The binder, a nanobody, covered a surface of indole-3-glycerol phosphate synthase made mostly of loops, with helices contributing several charged side chains. All structures and outcomes described here were computed, and none was checked by experiment.

Target sequence: MSDVLRAICNDTRDSVARRRLARPESVLRQHIADANDQTRGFAQALSAVADRGHWALIAEIKKASPSAGLIRPDFDPVTLAQAYHRAGAACLSILTEETRFLGAEEYLVAARAAVPLPVLRKDFMIDPWQVLEARAMGADCILLILAALDNAQAAEMEALAHDLDMDVLAEVHDEGEMERALACLTTPLIGVNNRNLKTLVTDLTTTERLARMLPEGRVLVAESGLRTRDDLARMGAVGARRFLIGEHFMRQPDVEAATRALIAP

Starting nanobody: EVQLVESGGGVVQPGRSLRLSCAASGFTFSDSAMHWVRQAPGKGLEWIGNIILGGFTFYNPSLKSLVTISRDDSTNTLYLQMNSLRAEDTAIYYCARGMSEFPDPTYWGKGTLVTVSS

Computed backbone of the complex, before any changes:
Amino acid sequence: MSDVLRAICNDTRDSVARRRLARPESVLRQHIADANDQTRGFAQALSAVADRGHWALIAEIKKASPSAGLIRPDFDPVTLAQAYHRAGAACLSILTEETRFLGAEEYLVAARAAVPLPVLRKDFMIDPWQVLEARAMGADCILLILAALDNAQAAEMEALAHDLDMDVLAEVHDEGEMERALACLTTPLIGVNNRNLKTLVTDLTTTERLARMLPEGRVLVAESGLRTRDDLARMGAVGARRFLIGEHFMRQPDVEAATRALIAP
Amino acid sequence: EVQLVESGGGVVQPGRSLRLSCAASGFTFSDSAMHWVRQAPGKGLEWIGNIILGGFTFYNPSLKSLVTISRDDSTNTLYLQMNSLRAEDTAIYYCARGMSEFPDPTYWGKGTLVTVSS
């Protein structure tokens, strides 16, 4: 585990311990029941676009990152979600990690209310309580980072997410993590992150290597380092039809135009 | 205009220490994660480490015991402290603002050469 990932996960454990006192599992389950809100089918929305032969975009709303610092100072999750929706994104990814990414639960809630798109809670899941929390805030998908989890933790949280009618994006960085994901998880969505979490170097060859390991029934989501139509075509050559992209768009003055330019047929 | 100017390079003897500076202008320094990267002769770029929002530092594991990164937001200056220098630390040292998923030459300084030699 990288020093950055370890630091984030340690802070997350402390934050969860505090938040759980105010909102124990029973309170979250009651909130979910009272809201009576159906999930929007995250995996299905991606497949609907990919099956038409188009690029299925998970469009990310991200204010800052550990590697970049502040990416988008003029930040309005509602306006961004609407721009992504008009441009044809299939799903949203919303950062909710507060200290390193300057994310917030409120950003996810606001973006989800503004558009009909399914939403991934982009955060660092290390405790099943967070899976309940994600469902309670209206997430349609959670992220499981194999670099942060052992196989038992990942499988437990996946099972809970599925019981709550959420999808799971399993994120891997290398062959070992891919093997673990395929062995312990059932999710169809396997995200390959092209950024090395230890060195922060981004390399598209990571996806090209790992794509060869995917069996039938699992689909590739390419993450990080994608900004041009040639980049998408390159990933498409190894079977990727689904993409998680944020930083490129967050740096653009006109997010709708930049998104359309990248993913329009 | 964004500018990053490294200084403090030169010839040093093995086993000595050296402190590099990077003077930054043309952007909000305190909002940026700042990085040090080096390139030894005939080699690729090697990420040394960073200092991110909140003042946390992270290092390439192979260099972690040898380097310390700090910043002074009041003077817009990034620092790299290197200790127990070895001949293999001979390189051009660059500072960079916000190590993006996408390389951008305007986000990098011109570099300062460090030569570790008797």

Residues are numbered sequentially along each chain, not by an antibody scheme. At the start, the binder's CDR1 and CDR2 loops lay against the target loop P66–L70, while CDR3 reached the target's R195, S224–R227, E247 and H248.

## Round 1: A33Y

It seemed that A33Y left predicted affinity much lower. In CDR1, A33 had rested on target A68, their backbones hydrogen-bonded. With tyrosine, no reliable binding pose emerged, perhaps because so close an approach left no room for a ring.

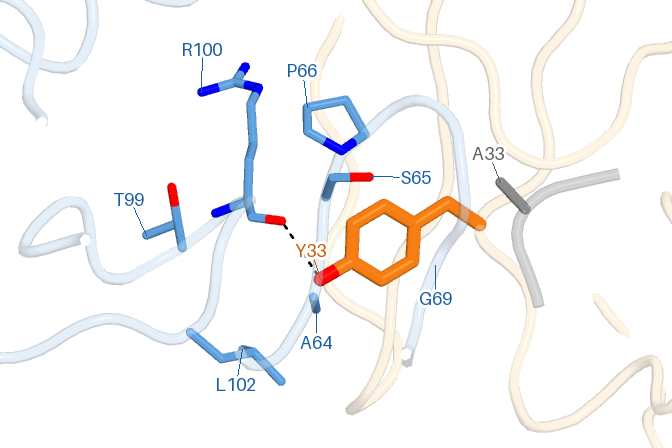
A33Y near target P66, G69 and R100, with the old side chain gray, the new one orange and target residues blue. These views use one predicted model apiece and draw its polar contacts as dashes; the text goes by what most predictions agree on, which may be fewer bonds.

## Round 2: L53H + S100T

The L53H + S100T changes seemed to help predicted binding, and the variant became the working design. In CDR2, leucine had touched target G69, whereas histidine hydrogen-bonded to the backbone of target T99 and R100 and leaned on L102. In CDR3, threonine kept serine's hydrogen bonds to target R195 and E247 and added packing against E247, plausibly through its extra methyl group. Binder A33 lost its backbone bond. Neither change could be credited alone.

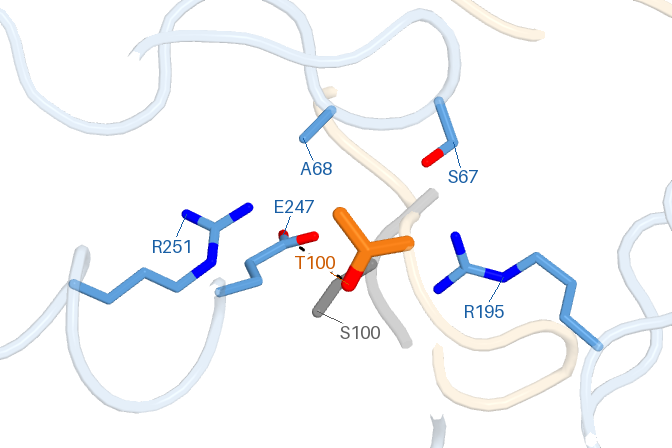
S100T near target A68, R195 and E247.

## Round 3: D31L

When D31L was applied, binding was expected to weaken sharply. CDR1's D31 had packed against target L70 and bonded to it backbone to backbone. Leucine could in principle do both, so those contacts did not explain why the variant had no dependable pose.

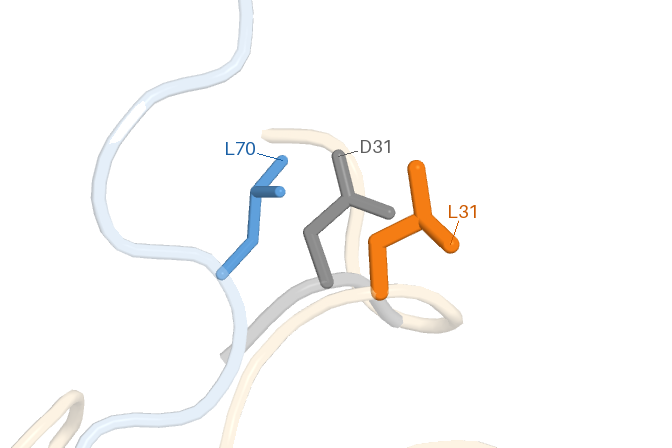
D31L beside target L70.

## Round 4: E101W

In the E101W variant, the modelled interaction was greatly weakened. CDR3's E101 had lain against target G225 and formed a salt bridge with R227. Tryptophan removed the charge and added bulk, either of which may explain why the binder could not be placed reliably.

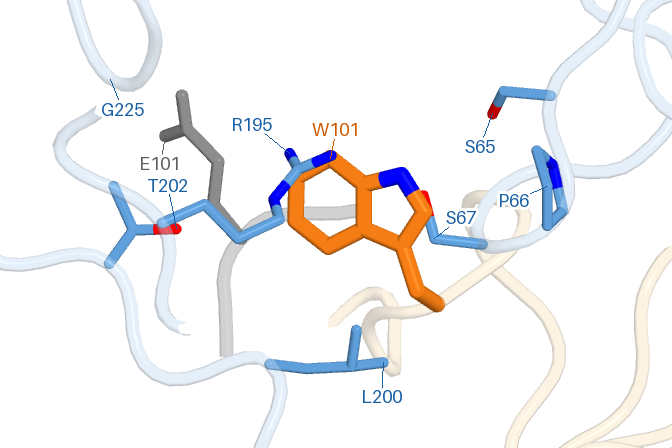
E101W laid onto the earlier pose, near target R195, T202 and G225.

## Round 5: F58L + G98D

It appeared that F58L + G98D left predicted affinity far lower. CDR2's F58 had covered target V4, P66 and R100, while CDR3's G98 only grazed target S67, A68 and R251. No convincing complex formed, possibly through loss of the ring's packing or crowding where glycine had been.

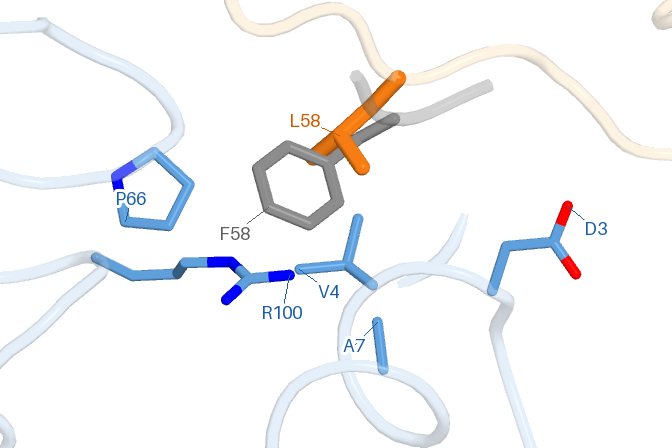
F58L near target V4, P66 and R100.

## Round 6: P105D

The P105D change seemed to help predicted binding greatly and was carried forward. This CDR3 proline had made no steady contact, whereas aspartate formed a salt bridge with target R227. Binder E101 gave up its own bridge to that arginine and lay near target S224 and E247. The new pairing apparently outweighed both the closeness of two glutamates and binder T100's lost hydrogen bond to E247.

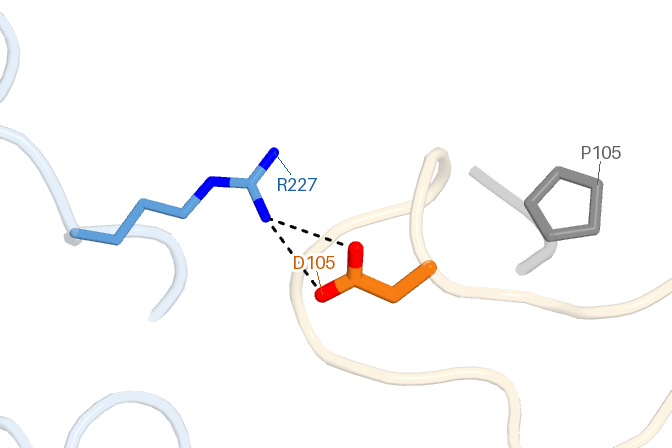
P105D beside target R227, with the old binder laid onto the new pose.

## Round 7: N50S + I52S

With N50S + I52S applied, binding was predicted to strengthen, and both CDR2 changes were kept. Position 50 lost its hydrogen bond to the backbone of target P66, and position 52 still touched P66 but no longer R100. Binder H53 traded its earlier contacts for target G69, while binder A33 gained packing against S67. Smaller side chains may have let the loops settle differently, but the contacts did not clearly explain the gain.

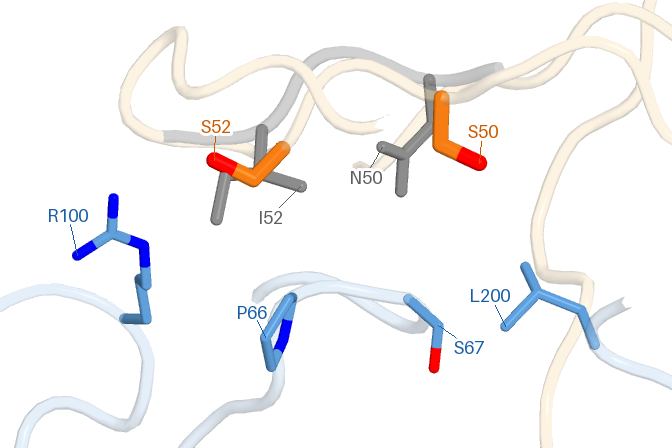
N50S + I52S near target P66, R100 and L200.

## Round 8: S32I + E101T

In the S32I + E101T variant, the computed interaction was much weaker, with no trustworthy pose. CDR1's S32 had only brushed target A68 and G69, but binder E101 had hydrogen-bonded to target T202 and G225. Threonine may have been too short to reach G225, or isoleucine too bulky for its place.

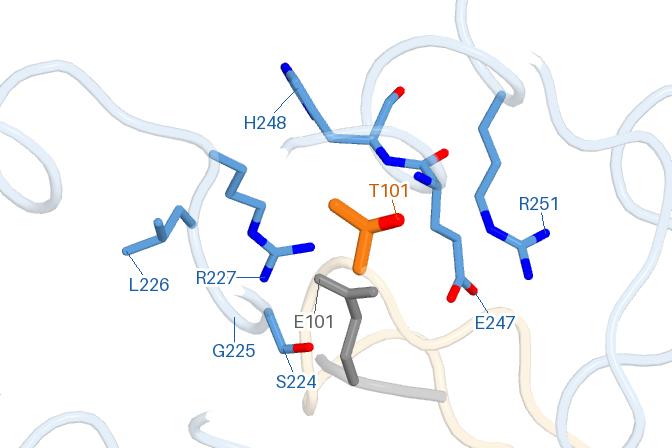
E101T laid onto the earlier pose, near target S224, G225 and E247.

## Round 9: E101R

It seemed that E101R left predicted affinity far lower. Binder E101 sat close to target E247, so a positive charge might have looked attractive, yet no reliable pose resulted. Glutamate's fit against target S224 and the G225 backbone probably mattered more than that repulsion.

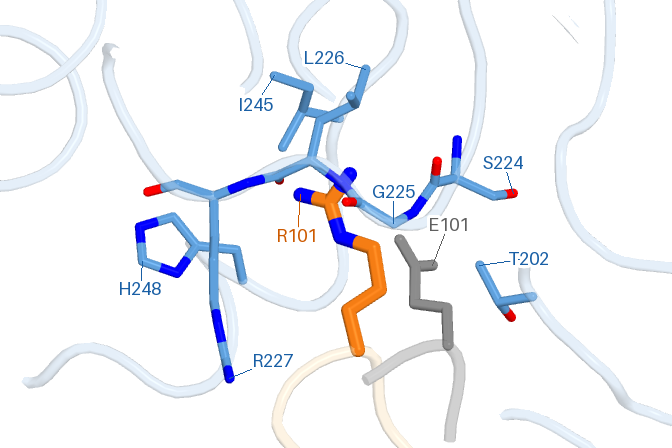
E101R laid onto the earlier pose, near target S224, G225 and R227.

## Round 10: H53L

The H53L change, a reversion, seemed to help modelled binding and joined the working design. Histidine had been left touching only target G69, while leucine packed against both G69 and L70. Binder A33 regained its backbone bond to target A68, and binder S52 bonded to the backbone of P66. With histidine's hydrogen bonds already gone, a nonpolar side chain apparently suited this spot better.

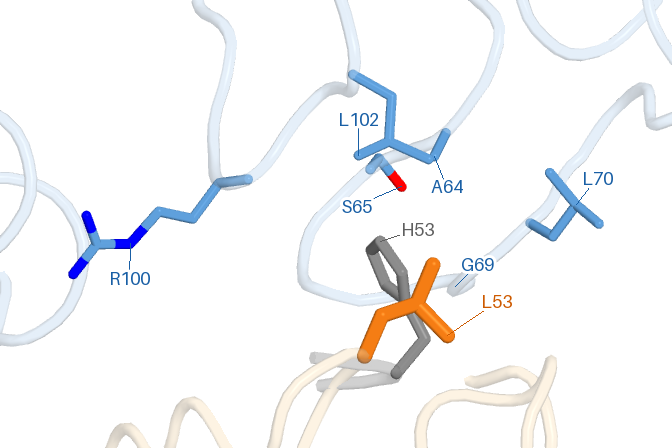
H53L near target G69, L70 and L102.

## Round 11: M99N

When M99N was applied, binding was expected to weaken. CDR3's M99 had bonded to target R195 through its backbone, and asparagine instead hydrogen-bonded to and packed against E247. Binder T100 and E101 both lost packing there, and E101 lost its bond to target T202, suggesting that the new contact came at its neighbours' expense.

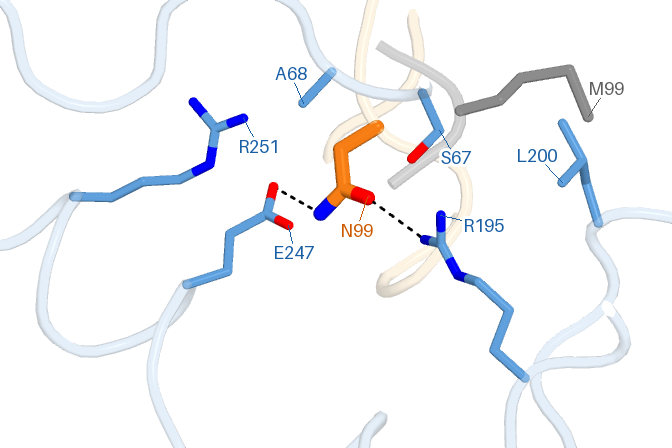
M99N near target R195 and E247.

## Round 12: D31I + M99D

In the D31I + M99D variant, the predicted interaction was weakened. Binder I31 preserved the contacts with target L70. Binder D99 gained a salt bridge with target R195 but lay near the like-charged E247, and binder T100 and E101 lost the same contacts as with M99N. That resemblance pointed to position 99 without isolating it.

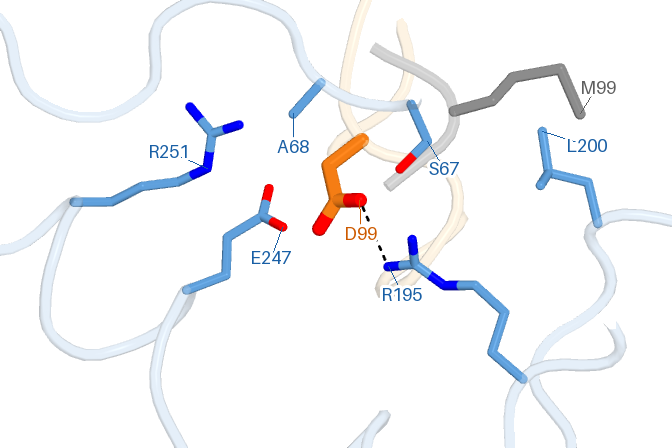
M99D near target A68, R195 and E247.

## Round 13: E101Y + D104E

It appeared that E101Y + D104E left computed affinity much lower, with no credible pose. CDR3's D104 had scarcely reached target R227, whereas binder E101 was closely engaged with target S224 and G225. Given the tryptophan result, the aromatic ring at 101 was the likelier cause.

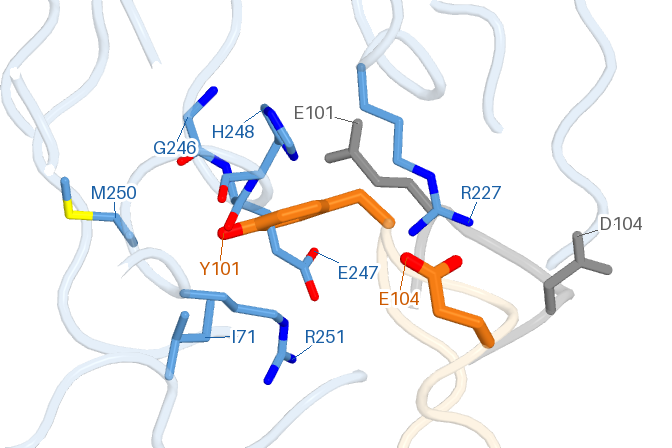
E101Y + D104E laid onto the earlier pose, near target R227, E247 and H248.

## Round 14: S52T + L53K

The S52T + L53K changes seemed to hurt predicted binding badly. Threonine still touched target P66 but lacked serine's hydrogen bond, and lysine kept contact with target L70 but not G69. Binder A33 also lost its backbone bond, suggesting a looser fit along this whole target loop.

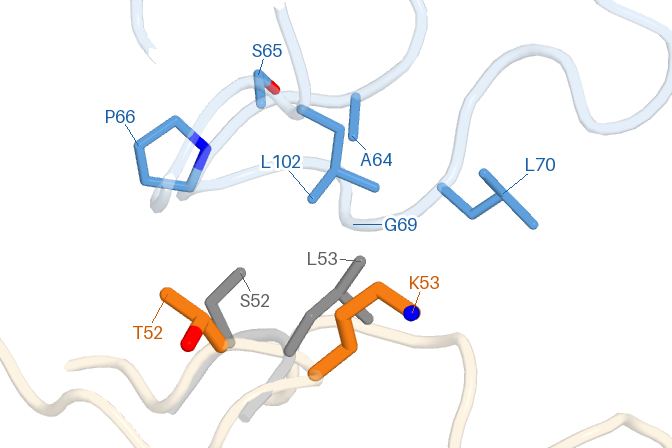
S52T + L53K near target P66, G69 and L70.

## Round 15: E101A + F102Y

With E101A + F102Y applied, binding was predicted to weaken. In CDR3, tyrosine retained phenylalanine's packing across target G225–R227, E247 and H248, and added a hydrogen bond to the L226 backbone. Alanine merely touched target T202, and losing glutamate's hydrogen bonds and packing probably outweighed that addition.

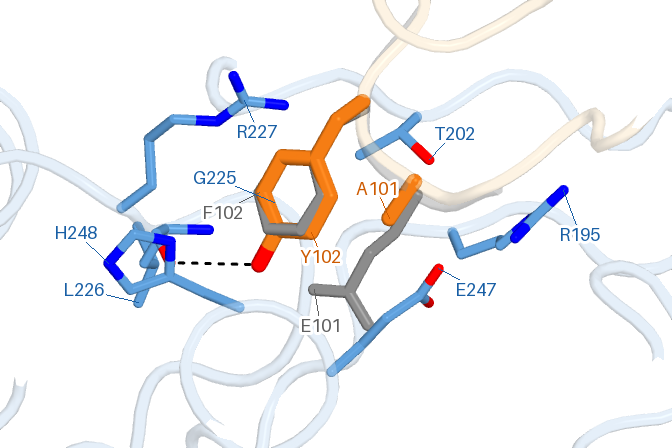
E101A + F102Y near target T202, G225, L226 and H248.

## Round 16: S52I + T100S

In the S52I + T100S variant, which restored two starting residues, the modelled interaction was greatly weakened. Isoleucine lost the hydrogen bond to target P66, and binder A33 again lost its bond to A68. Serine at 100 hydrogen-bonded to target E247 but gave up packing against it and A68. Either change could have been responsible.

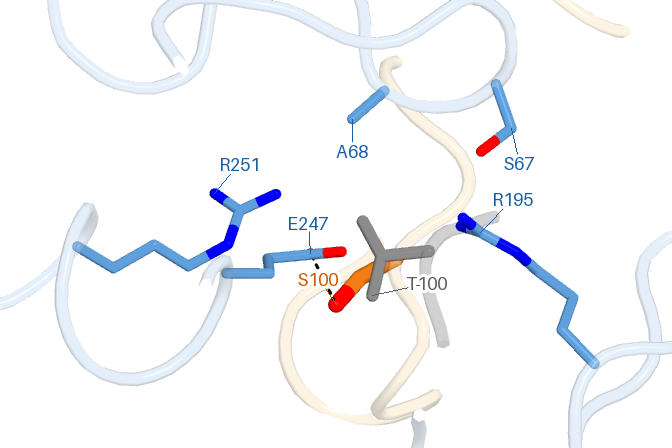
T100S near target A68, R195 and E247.

## The final design

The best design was that of round 10, carrying N50S + I52S + S100T + P105D. Its interface was modelled with confidence, and it was predicted to bind far better than the start.

Final sequence: EVQLVESGGGVVQPGRSLRLSCAASGFTFSDSAMHWVRQAPGKGLEWIGSISLGGFTFYNPSLKSLVTISRDDSTNTLYLQMNSLRAEDTAIYYCARGMTEFPDDTYWGKGTLVTVSS

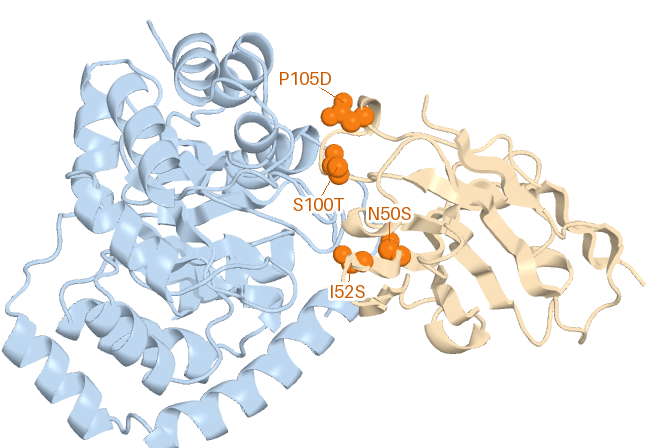
The final complex, with the target pale blue, the binder pale orange and side chains that differ from the start as orange spheres.

Along the target's P66–L70 loop, the predictions favored backbone pairing by binder D31 and a small A33, a small hydrogen-bonding serine at 52 (introduced together with S50), and a nonpolar leucine at 53. The binder's aromatic W47, F56 and F58 supplied surrounding packing. In CDR3, they favored methionine at 99, threonine at 100 against target E247, glutamate at 101 reaching the target's G225 backbone, an aromatic ring at 102, and aspartate at 105 to pair with target R227.

They argued against tyrosine at binder position 33, leucine at 31, asparagine or aspartate at 99 and, from paired changes only, larger side chains at 52. Above all, they favored leaving E101 alone, since every variant that replaced it was predicted to bind worse.